The target is antibiotic biosynthesis monooxygenase from Actinomycetes.

Target sequence: MVTSYGRESRCSRGILMAIRHIITIQVAPGRAADFADAFKPLKAAAQQEEGCEQYDLFQNLDAPDTLLMLERWTSQALLDEHTHRERTTNAALIEALIALWAPGTTPKLERYED

Starting antibody Fv, with VH and VL each numbered sequentially: VH: EVQLVQSGAEVKKPGSSVKVSCKASGGTSRPVGVSWVRQAPGQGLEWMGVIIPKPGVTNYAQKFQGRVTITADESTSTAYMELSSLRSEDTAVYYCARFILVMLRASDYYWGQGTLVTVSS VL: NFMLTQPHSVSESPGKTVTISCTRSSGSISEYPVQWYQQRPGSAPTTVIYENSRRASGVPDRFSGSIDSSSNSASLTISGLKTEDEADYYCQSWDFSIFVEVFGGGTKLTVL

A model of the two together, with the target as the first chain:
Amino acid sequence: MVTSYGRESRCSRGILMAIRHIITIQVAPGRAADFADAFKPLKAAAQQEEGCEQYDLFQNLDAPDTLLMLERWTSQALLDEHTHRERTTNAALIEALIALWAPGTTPKLERYED
Amino acid sequence: EVQLVQSGAEVKKPGSSVKVSCKASGGTSRPVGVSWVRQAPGQGLEWMGVIIPKPGVTNYAQKFQGRVTITADESTSTAYMELSSLRSEDTAVYYCARFILVMLRASDYYWGQGTLVTVSS
Amino acid sequence: NFMLTQPHSVSESPGKTVTISCTRSSGSISEYPVQWYQQRPGSAPTTVIYENSRRASGVPDRFSGSIDSSSNSASLTISGLKTEDEADYYCQSWDFSIFVEVFGGGTKLTVL
Repeated sequence: MVTSYGRESRCSRGILMAIRHIITIQVAPGRAADFADAFKPLKAAAQQEEGCEQYDLFQNLDAPDTLLMLERWTSQALLDEHTHRERTTNAALIEALIALWAPGTTPKLERYED
Repeated sequence: EVQLVQSGAEVKKPGSSVKVSCKASGGTSRPVGVSWVRQAPGQGLEWMGVIIPKPGVTNYAQKFQGRVTITADESTSTAYMELSSLRSEDTAVYYCARFILVMLRASDYYWGQGTLVTVSS
Repeated sequence: NFMLTQPHSVSESPGKTVTISCTRSSGSISEYPVQWYQQRPGSAPTTVIYENSRRASGVPDRFSGSIDSSSNSASLTISGLKTEDEADYYCQSWDFSIFVEVFGGGTKLTVL
């Protein structure tokens, strides 16, 4: 059984680090609601995946065509499985989102490891 | 499966231009990008630039800014790379590589067969 | 931008295992997926590994790819070496925030 000092063992150097992504997306003018609708099935699929701790979409109230996706994954390996599904089983869902990006723009990624 | 077929070899004089085509023969409705990479004799792979028609991105390596133009014709599934003001050091095999754009990454790379461009006086 | 550094050459005997490294100069190797290409003399490159560790169609499972955050590197490992594996190998990654593609300098694999 873990000792009453298991806090030290649990807090010692972990091998796996959680991954957070903050993704800023410019959507085509006036298309934020369409993007939110297109996002729903992708969120539902992601939430069924092992390791998905967060998969949320937010809107900038001062700039309604600017959206944030916030993702959290328990490990890089499980995030890699998710990104593989973006290419395979979820490809059509990803295509629908890309079609709503503002022309000539791409999302900006900020990555953090916890 | 996708096959990429590039235009044939060319011999060019210094100061002229060359336009290499890259046609994909296994279409997809998914967003694709085409990267252009060259390889001088005995050298490694050198990236020249990329085009991603949806959402309309084009970017060039700094070395080629002002001399390279990359375009695409989605109706014929063909990308083009034009290099102007050719010099002897532009002698190389020019490759196209096509990839599928997914969120924040490229996947499913396929390479064309290469096009030899020889620049000589 | 970041650079990807590979050894110029590696060699090993048939049946043995070789590992080719690909070290990223700045930022995390985990930030964007790493690809590996094989190029035999006179031929176009072909993809052997994509998305860090996935084998391209038709690539034998003796080819494997991995990344290591502590050394900030990717590795291509080829076990059970065959003479047909003799080729140049390139790692590649993107900086998708600015749409710049980065190739390693290439590694010549000799199977003696």

All structures and effects on binding are computed by a model, not measured.

## Mutant 1: VH S29F/M103G

VH S29 in CDR-H1 grazes target E95, and VH M103 in CDR-H3 rests against target I94 and W101. With S29F/M103G applied, predicted binding is greatly reduced, and the starting design stays. The mutant has no reliable pose. Glycine probably gives up useful hydrophobic packing, but this pair alone cannot separate the substitutions.

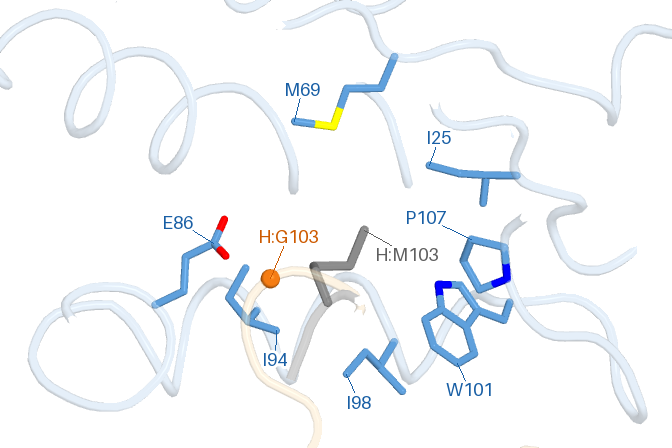
VH M103G, old side chain in gray and new in orange, with target residues including M69, I94 and W101 in blue. Only one of the repeated predictions is pictured each time, with dashes for its possible hydrogen bonds; the discussion ignores those that don't recur across predictions.

## Mutant 2: VL Y32F

VL Y32 in CDR-L1 lies against target L109. Honestly, Y32F looks like a wash in the prediction, and it is not kept. Phenylalanine still meets target L109, so the hydroxyl seems dispensable, although some VH contacts shift.

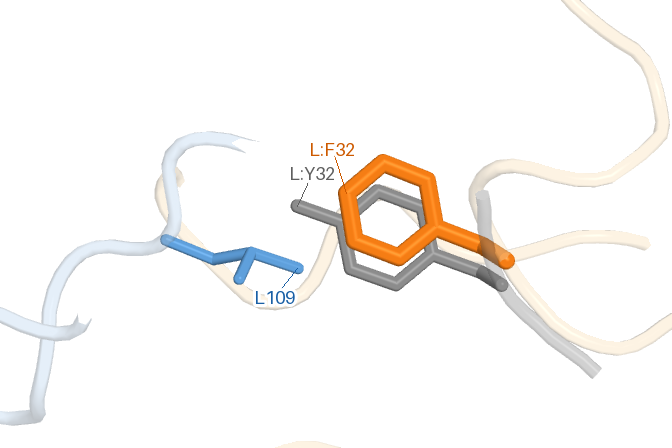
VL Y32F beside target L109.

## Mutant 3: VH L101T

VH L101 in CDR-H3 contacts target I98 and W101. The computed effect of L101T is strongly unfavorable for binding, so leucine stays. No dependable pose emerges, but a polar hydroxyl plausibly suits this hydrophobic patch poorly.

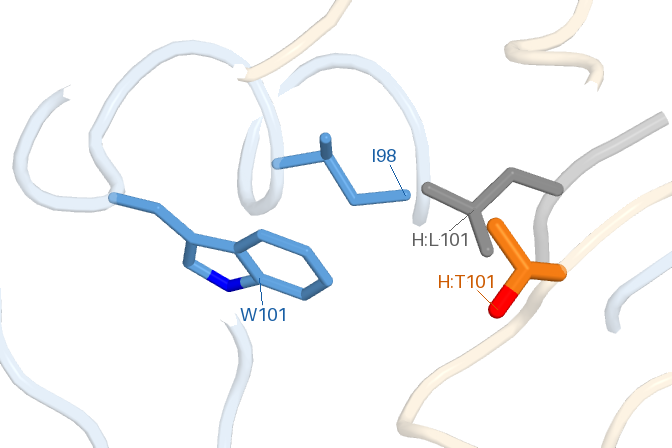
VH L101T with target I98 and W101.

## Mutant 4: VH R30S

VH R30 in CDR-H1 hydrogen-bonds to the backbone of target R87. R30S leaves the predicted hold on the target looser than in the best design so far and is dropped. The pose is uncertain, but serine is probably too short to reach that backbone.

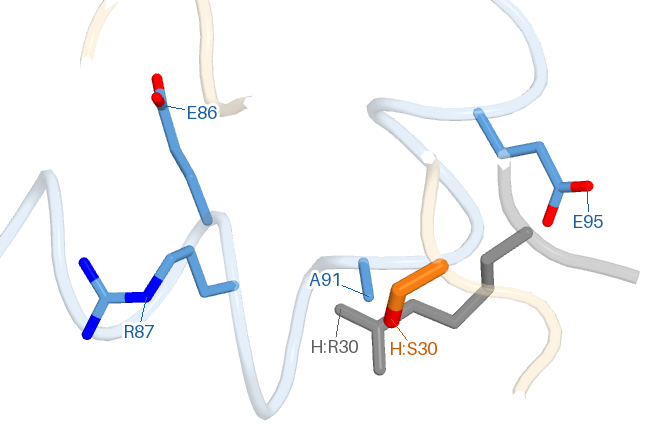
VH R30S with target E86, R87, A91 and E95.

## Mutant 5: VH S29F

VH S29, which only brushes target E95, now changes alone. I'd call S29F a loser for predicted binding, so serine stays. The model cannot place this mutant confidently, leaving the cause unclear. The loss is smaller than with VH S29F/M103G, which suggests that removing the methionine does harm of its own.

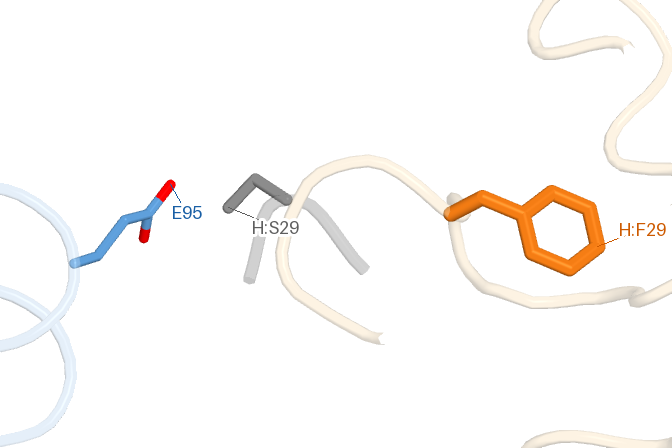
VH S29F laid onto the earlier design's pose, near target E95.

## Mutant 6: VH P55L

VH P55 in CDR-H2 sits against target W101 and shares a backbone-to-backbone hydrogen bond with target G104. With P55L applied, binding is predicted to be about maintained, and proline stays. Leucine makes the same contacts, which may be why little changes.

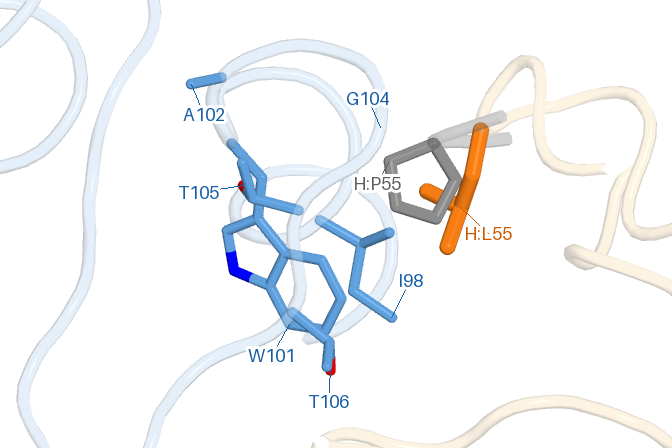
VH P55L with target I98, W101, G104 and nearby loop residues.

## Mutant 7: VL S30L

VL S30 in CDR-L1 skims target Q76, R111 and E113. The S30L mutant looks like a draw in the model and is not carried forward. Leucine packs against target Q76 and R111, but the hydrogen bond between VH P55 and target G104 disappears, possibly offsetting the gain.

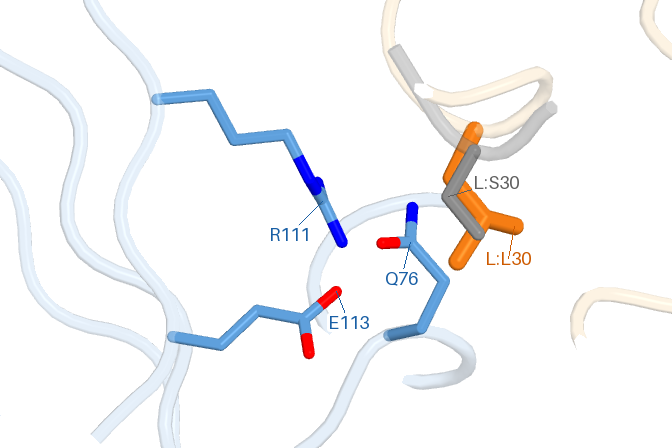
VL S30L with target Q76, R111 and E113.

## Mutant 8: VL E51D

VL E51 in CDR-L2 hydrogen-bonds to target H84 and forms a salt bridge with target R87. The computed effect of E51D is roughly neutral for binding, and glutamate stays. The shorter aspartate hardly reaches either partner, and VH D108 also loses its salt bridge to target R87. The contacts do not explain why this costs so little.

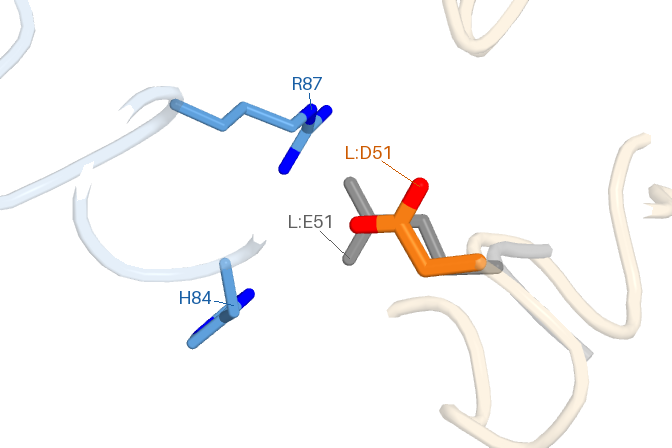
VL E51D with target H84 and R87.

## Mutant 9: VH L101V/VL F99L

VH L101 touches target I98 and W101, while VL F99 in CDR-L3 touches target T106. The pair leaves the modelled hold tighter, and this mutant becomes the best design so far.

VH V101 retains contact with target W101, while VL L99 has no stable partner. Elsewhere, VH V57 gains target T105 and VL S97 gains target K108, though VL Y50 and E51 lose polar bonds to target R87. Neither substitution can be credited alone. Still, valine is shaped much like threonine, so the contrast with VH L101T suggests that nonpolar character matters more than length here.

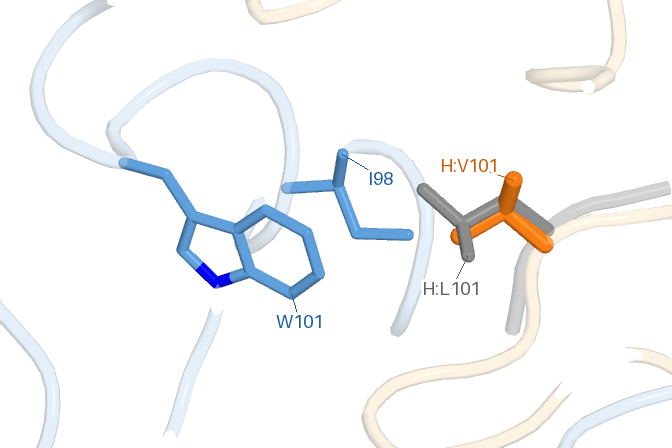
VH L101V with target I98 and W101.

## Mutant 10: VL W94F

VL W94 in CDR-L3 makes no lasting contact with the target. I'd call W94F a big winner for predicted binding, and it is carried forward. Phenylalanine has no steady partner either, but nearby VL F96 now packs against target T106. The effect is probably indirect, with the smaller ring letting the loop settle differently.

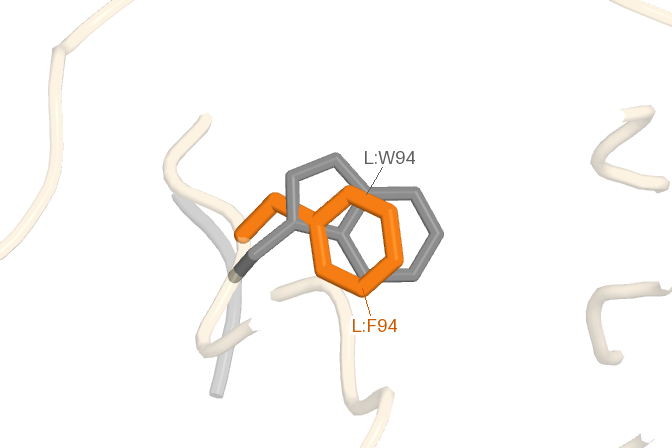
VL W94F, with no target residue close enough to be drawn.

## Mutant 11: VH D108E

VH D108 in CDR-H3 lies against target R87 and forms a salt bridge with it. With D108E applied, predicted binding is reduced, so aspartate stays. Glutamate carries the same charge yet loses the contact, even as VL Y50 regains a hydrogen bond to target R87. The extra methylene likely puts the carboxylate out of position.

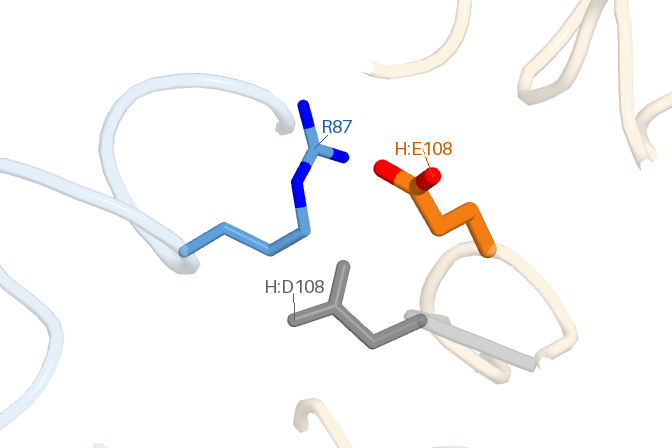
VH D108E beside target R87.

## Mutant 12: VH P55L

In the best design so far, VH P55 still touches target W101 and bonds to the backbone of target G104. This time P55L looks like an improvement in the prediction, and it is kept.

Leucine preserves those contacts. VH M103 now reaches target M69 and VL L99 meets target T106, while VH P31 leaves target E95 and I98. Since the same substitution is neutral in the starting design, its benefit seems to depend on the intervening CDR3 changes, perhaps through a shift in how the Fv sits.

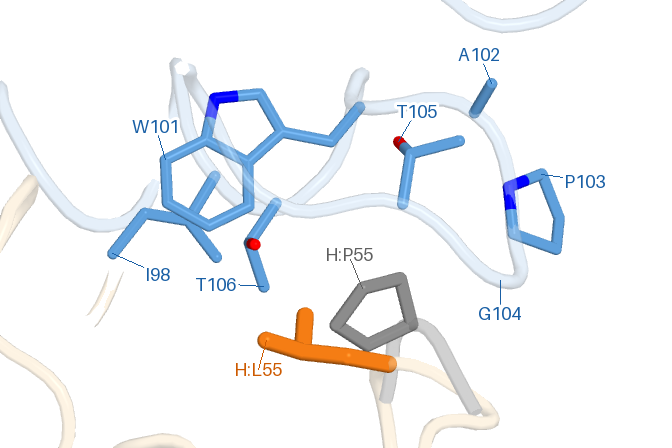
VH P55L with target I98 and the loop from W101 to T106.

## Mutant 13: VH V57K

VH V57 in CDR-H2 nestles against target loop residues G104 and T105. The computed effect of V57K is strongly unfavorable for binding, and valine stays. Lysine keeps target G104 and adds a hydrogen bond to its backbone, but loses T105. Contacts from VH M103 to target M69 and from VL F96 to target W101 also vanish. A long, charged side chain probably disturbs the close fit around this loop.

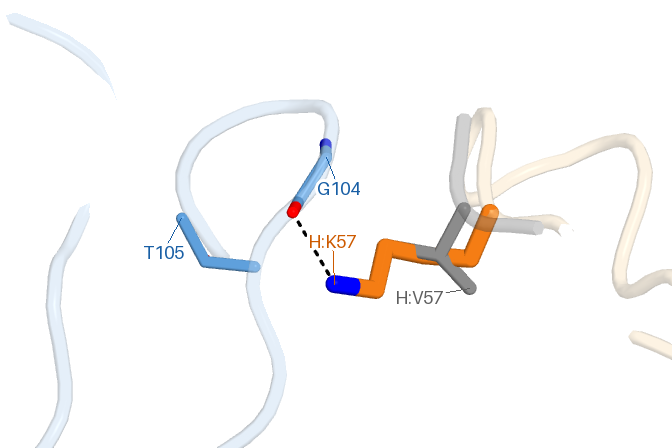
VH V57K with target G104 and T105.

## Mutant 14: VH S29N/R30E

VH S29 grazes target E95, while VH R30 by now forms a salt bridge with it and still bonds to the backbone of target R87. S29N/R30E leaves the predicted hold much looser, and neither is kept. Asparagine finds no stable partner, and glutamate loses the arginine's bonds while placing negative charge near target E95. Repulsion is a likely contributor, though the substitutions are not separated.

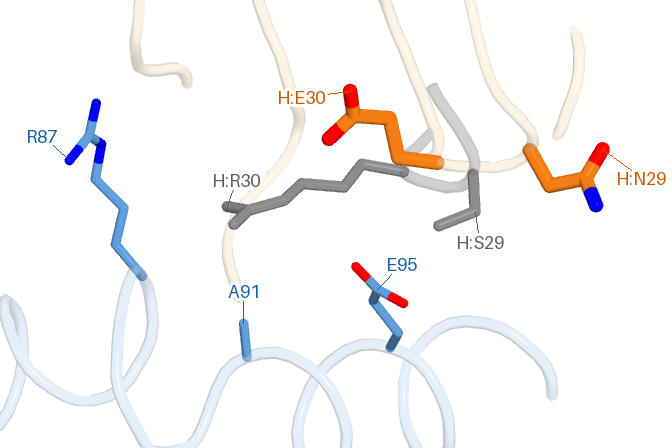
VH S29N/R30E with target R87, A91 and E95.

## Mutant 15: VH R105H/VL Y50S

VH R105 in CDR-H3 contacts target T83, hydrogen-bonds to its backbone and forms a salt bridge with target E86. VL Y50, a framework residue, leans on target R87. I'd call this pair neutral for predicted binding, and it is not adopted. Histidine only brushes target T83, and serine makes no lasting contact. The lost interactions may be dispensable, but the contacts do not show why.

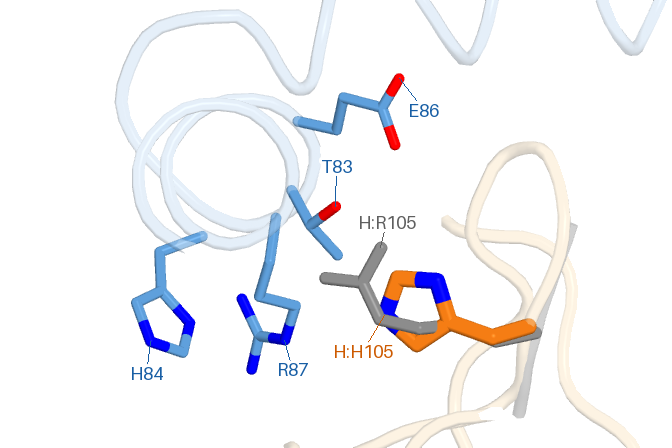
VH R105H with target T83, H84, E86 and R87.

## Mutant 16: VH R30Y/R105E

VH R30 pairs with target E95 and VH R105 with target E86, and each also bonds to the target's backbone. With R30Y/R105E applied, predicted binding is greatly reduced, so both arginines stay. Tyrosine hydrogen-bonds to the backbone of target E86 and R87 and packs against A91 and E95, but cannot form a salt bridge. Glutamate still touches target T83 while sitting near the like-charged E86. Lost charge pairing and new repulsion may both contribute.

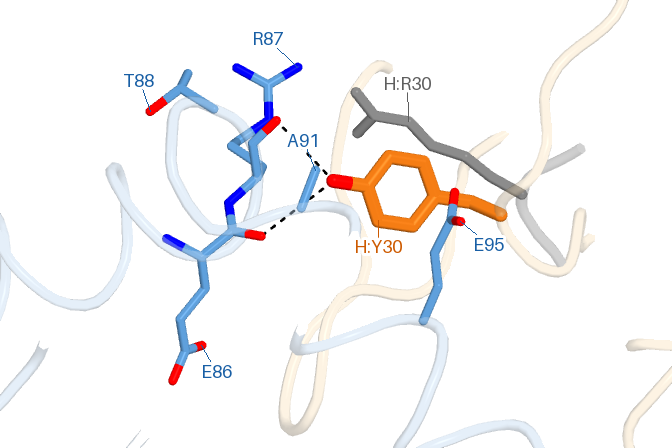
VH R30Y with target E86, R87, A91 and E95.

## The best design overall

Mutant 12 ranks highest, carrying VH P55L/L101V and VL W94F/F99L. It is predicted to bind far better than the starting design, and its interface is modelled with confidence.

Its sequence: VH: EVQLVQSGAEVKKPGSSVKVSCKASGGTSRPVGVSWVRQAPGQGLEWMGVIIPKLGVTNYAQKFQGRVTITADESTSTAYMELSSLRSEDTAVYYCARFIVVMLRASDYYWGQGTLVTVSS VL: NFMLTQPHSVSESPGKTVTISCTRSSGSISEYPVQWYQQRPGSAPTTVIYENSRRASGVPDRFSGSIDSSSNSASLTISGLKTEDEADYYCQSFDFSILVEVFGGGTKLTVL

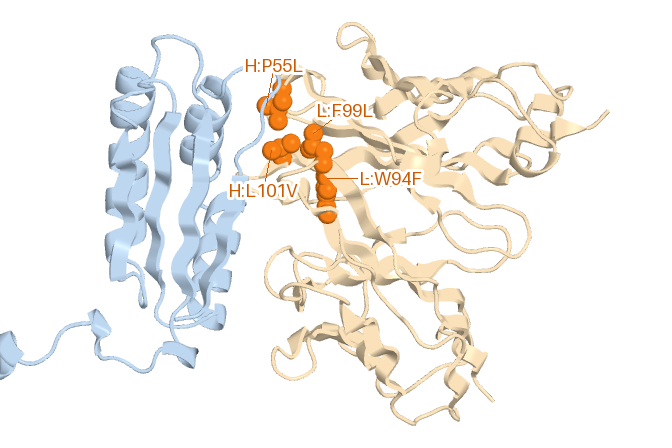
The whole final complex, with the target in pale blue, the binder in pale orange and side chains that differ from the start as orange spheres.

## What this target wants

The predictions favor nonpolar side chains around target W101, supplied by VH L55, V101 and M103 and VL F96. VH M103 also reaches target M69 and I94, and VH L104 covers target I23 and P107. Along target G104 to T106, compact VH V57 and VL L99 provide packing, while VL S97 hydrogen-bonds to the strand that follows. Away from direct contact, phenylalanine is strongly preferred to tryptophan at VL 94.

On the target's charged helical surface, the predictions favor matching both charge and reach: arginine at VH 30 for target E95 and the R87 backbone, and aspartate at VH 108 for the R87 side chain. VL 30, 32 and 51 tolerate the substitutions tried, as do VH 105 and VL 50 when changed together to histidine and serine.

The predictions argue against threonine at VH 101, lysine at VH 57, phenylalanine at VH 29, serine at VH 30 and glutamate at VH 108. On the weaker evidence of paired substitutions, they also disfavor glycine at VH 103 and acidic side chains facing target E86 or E95.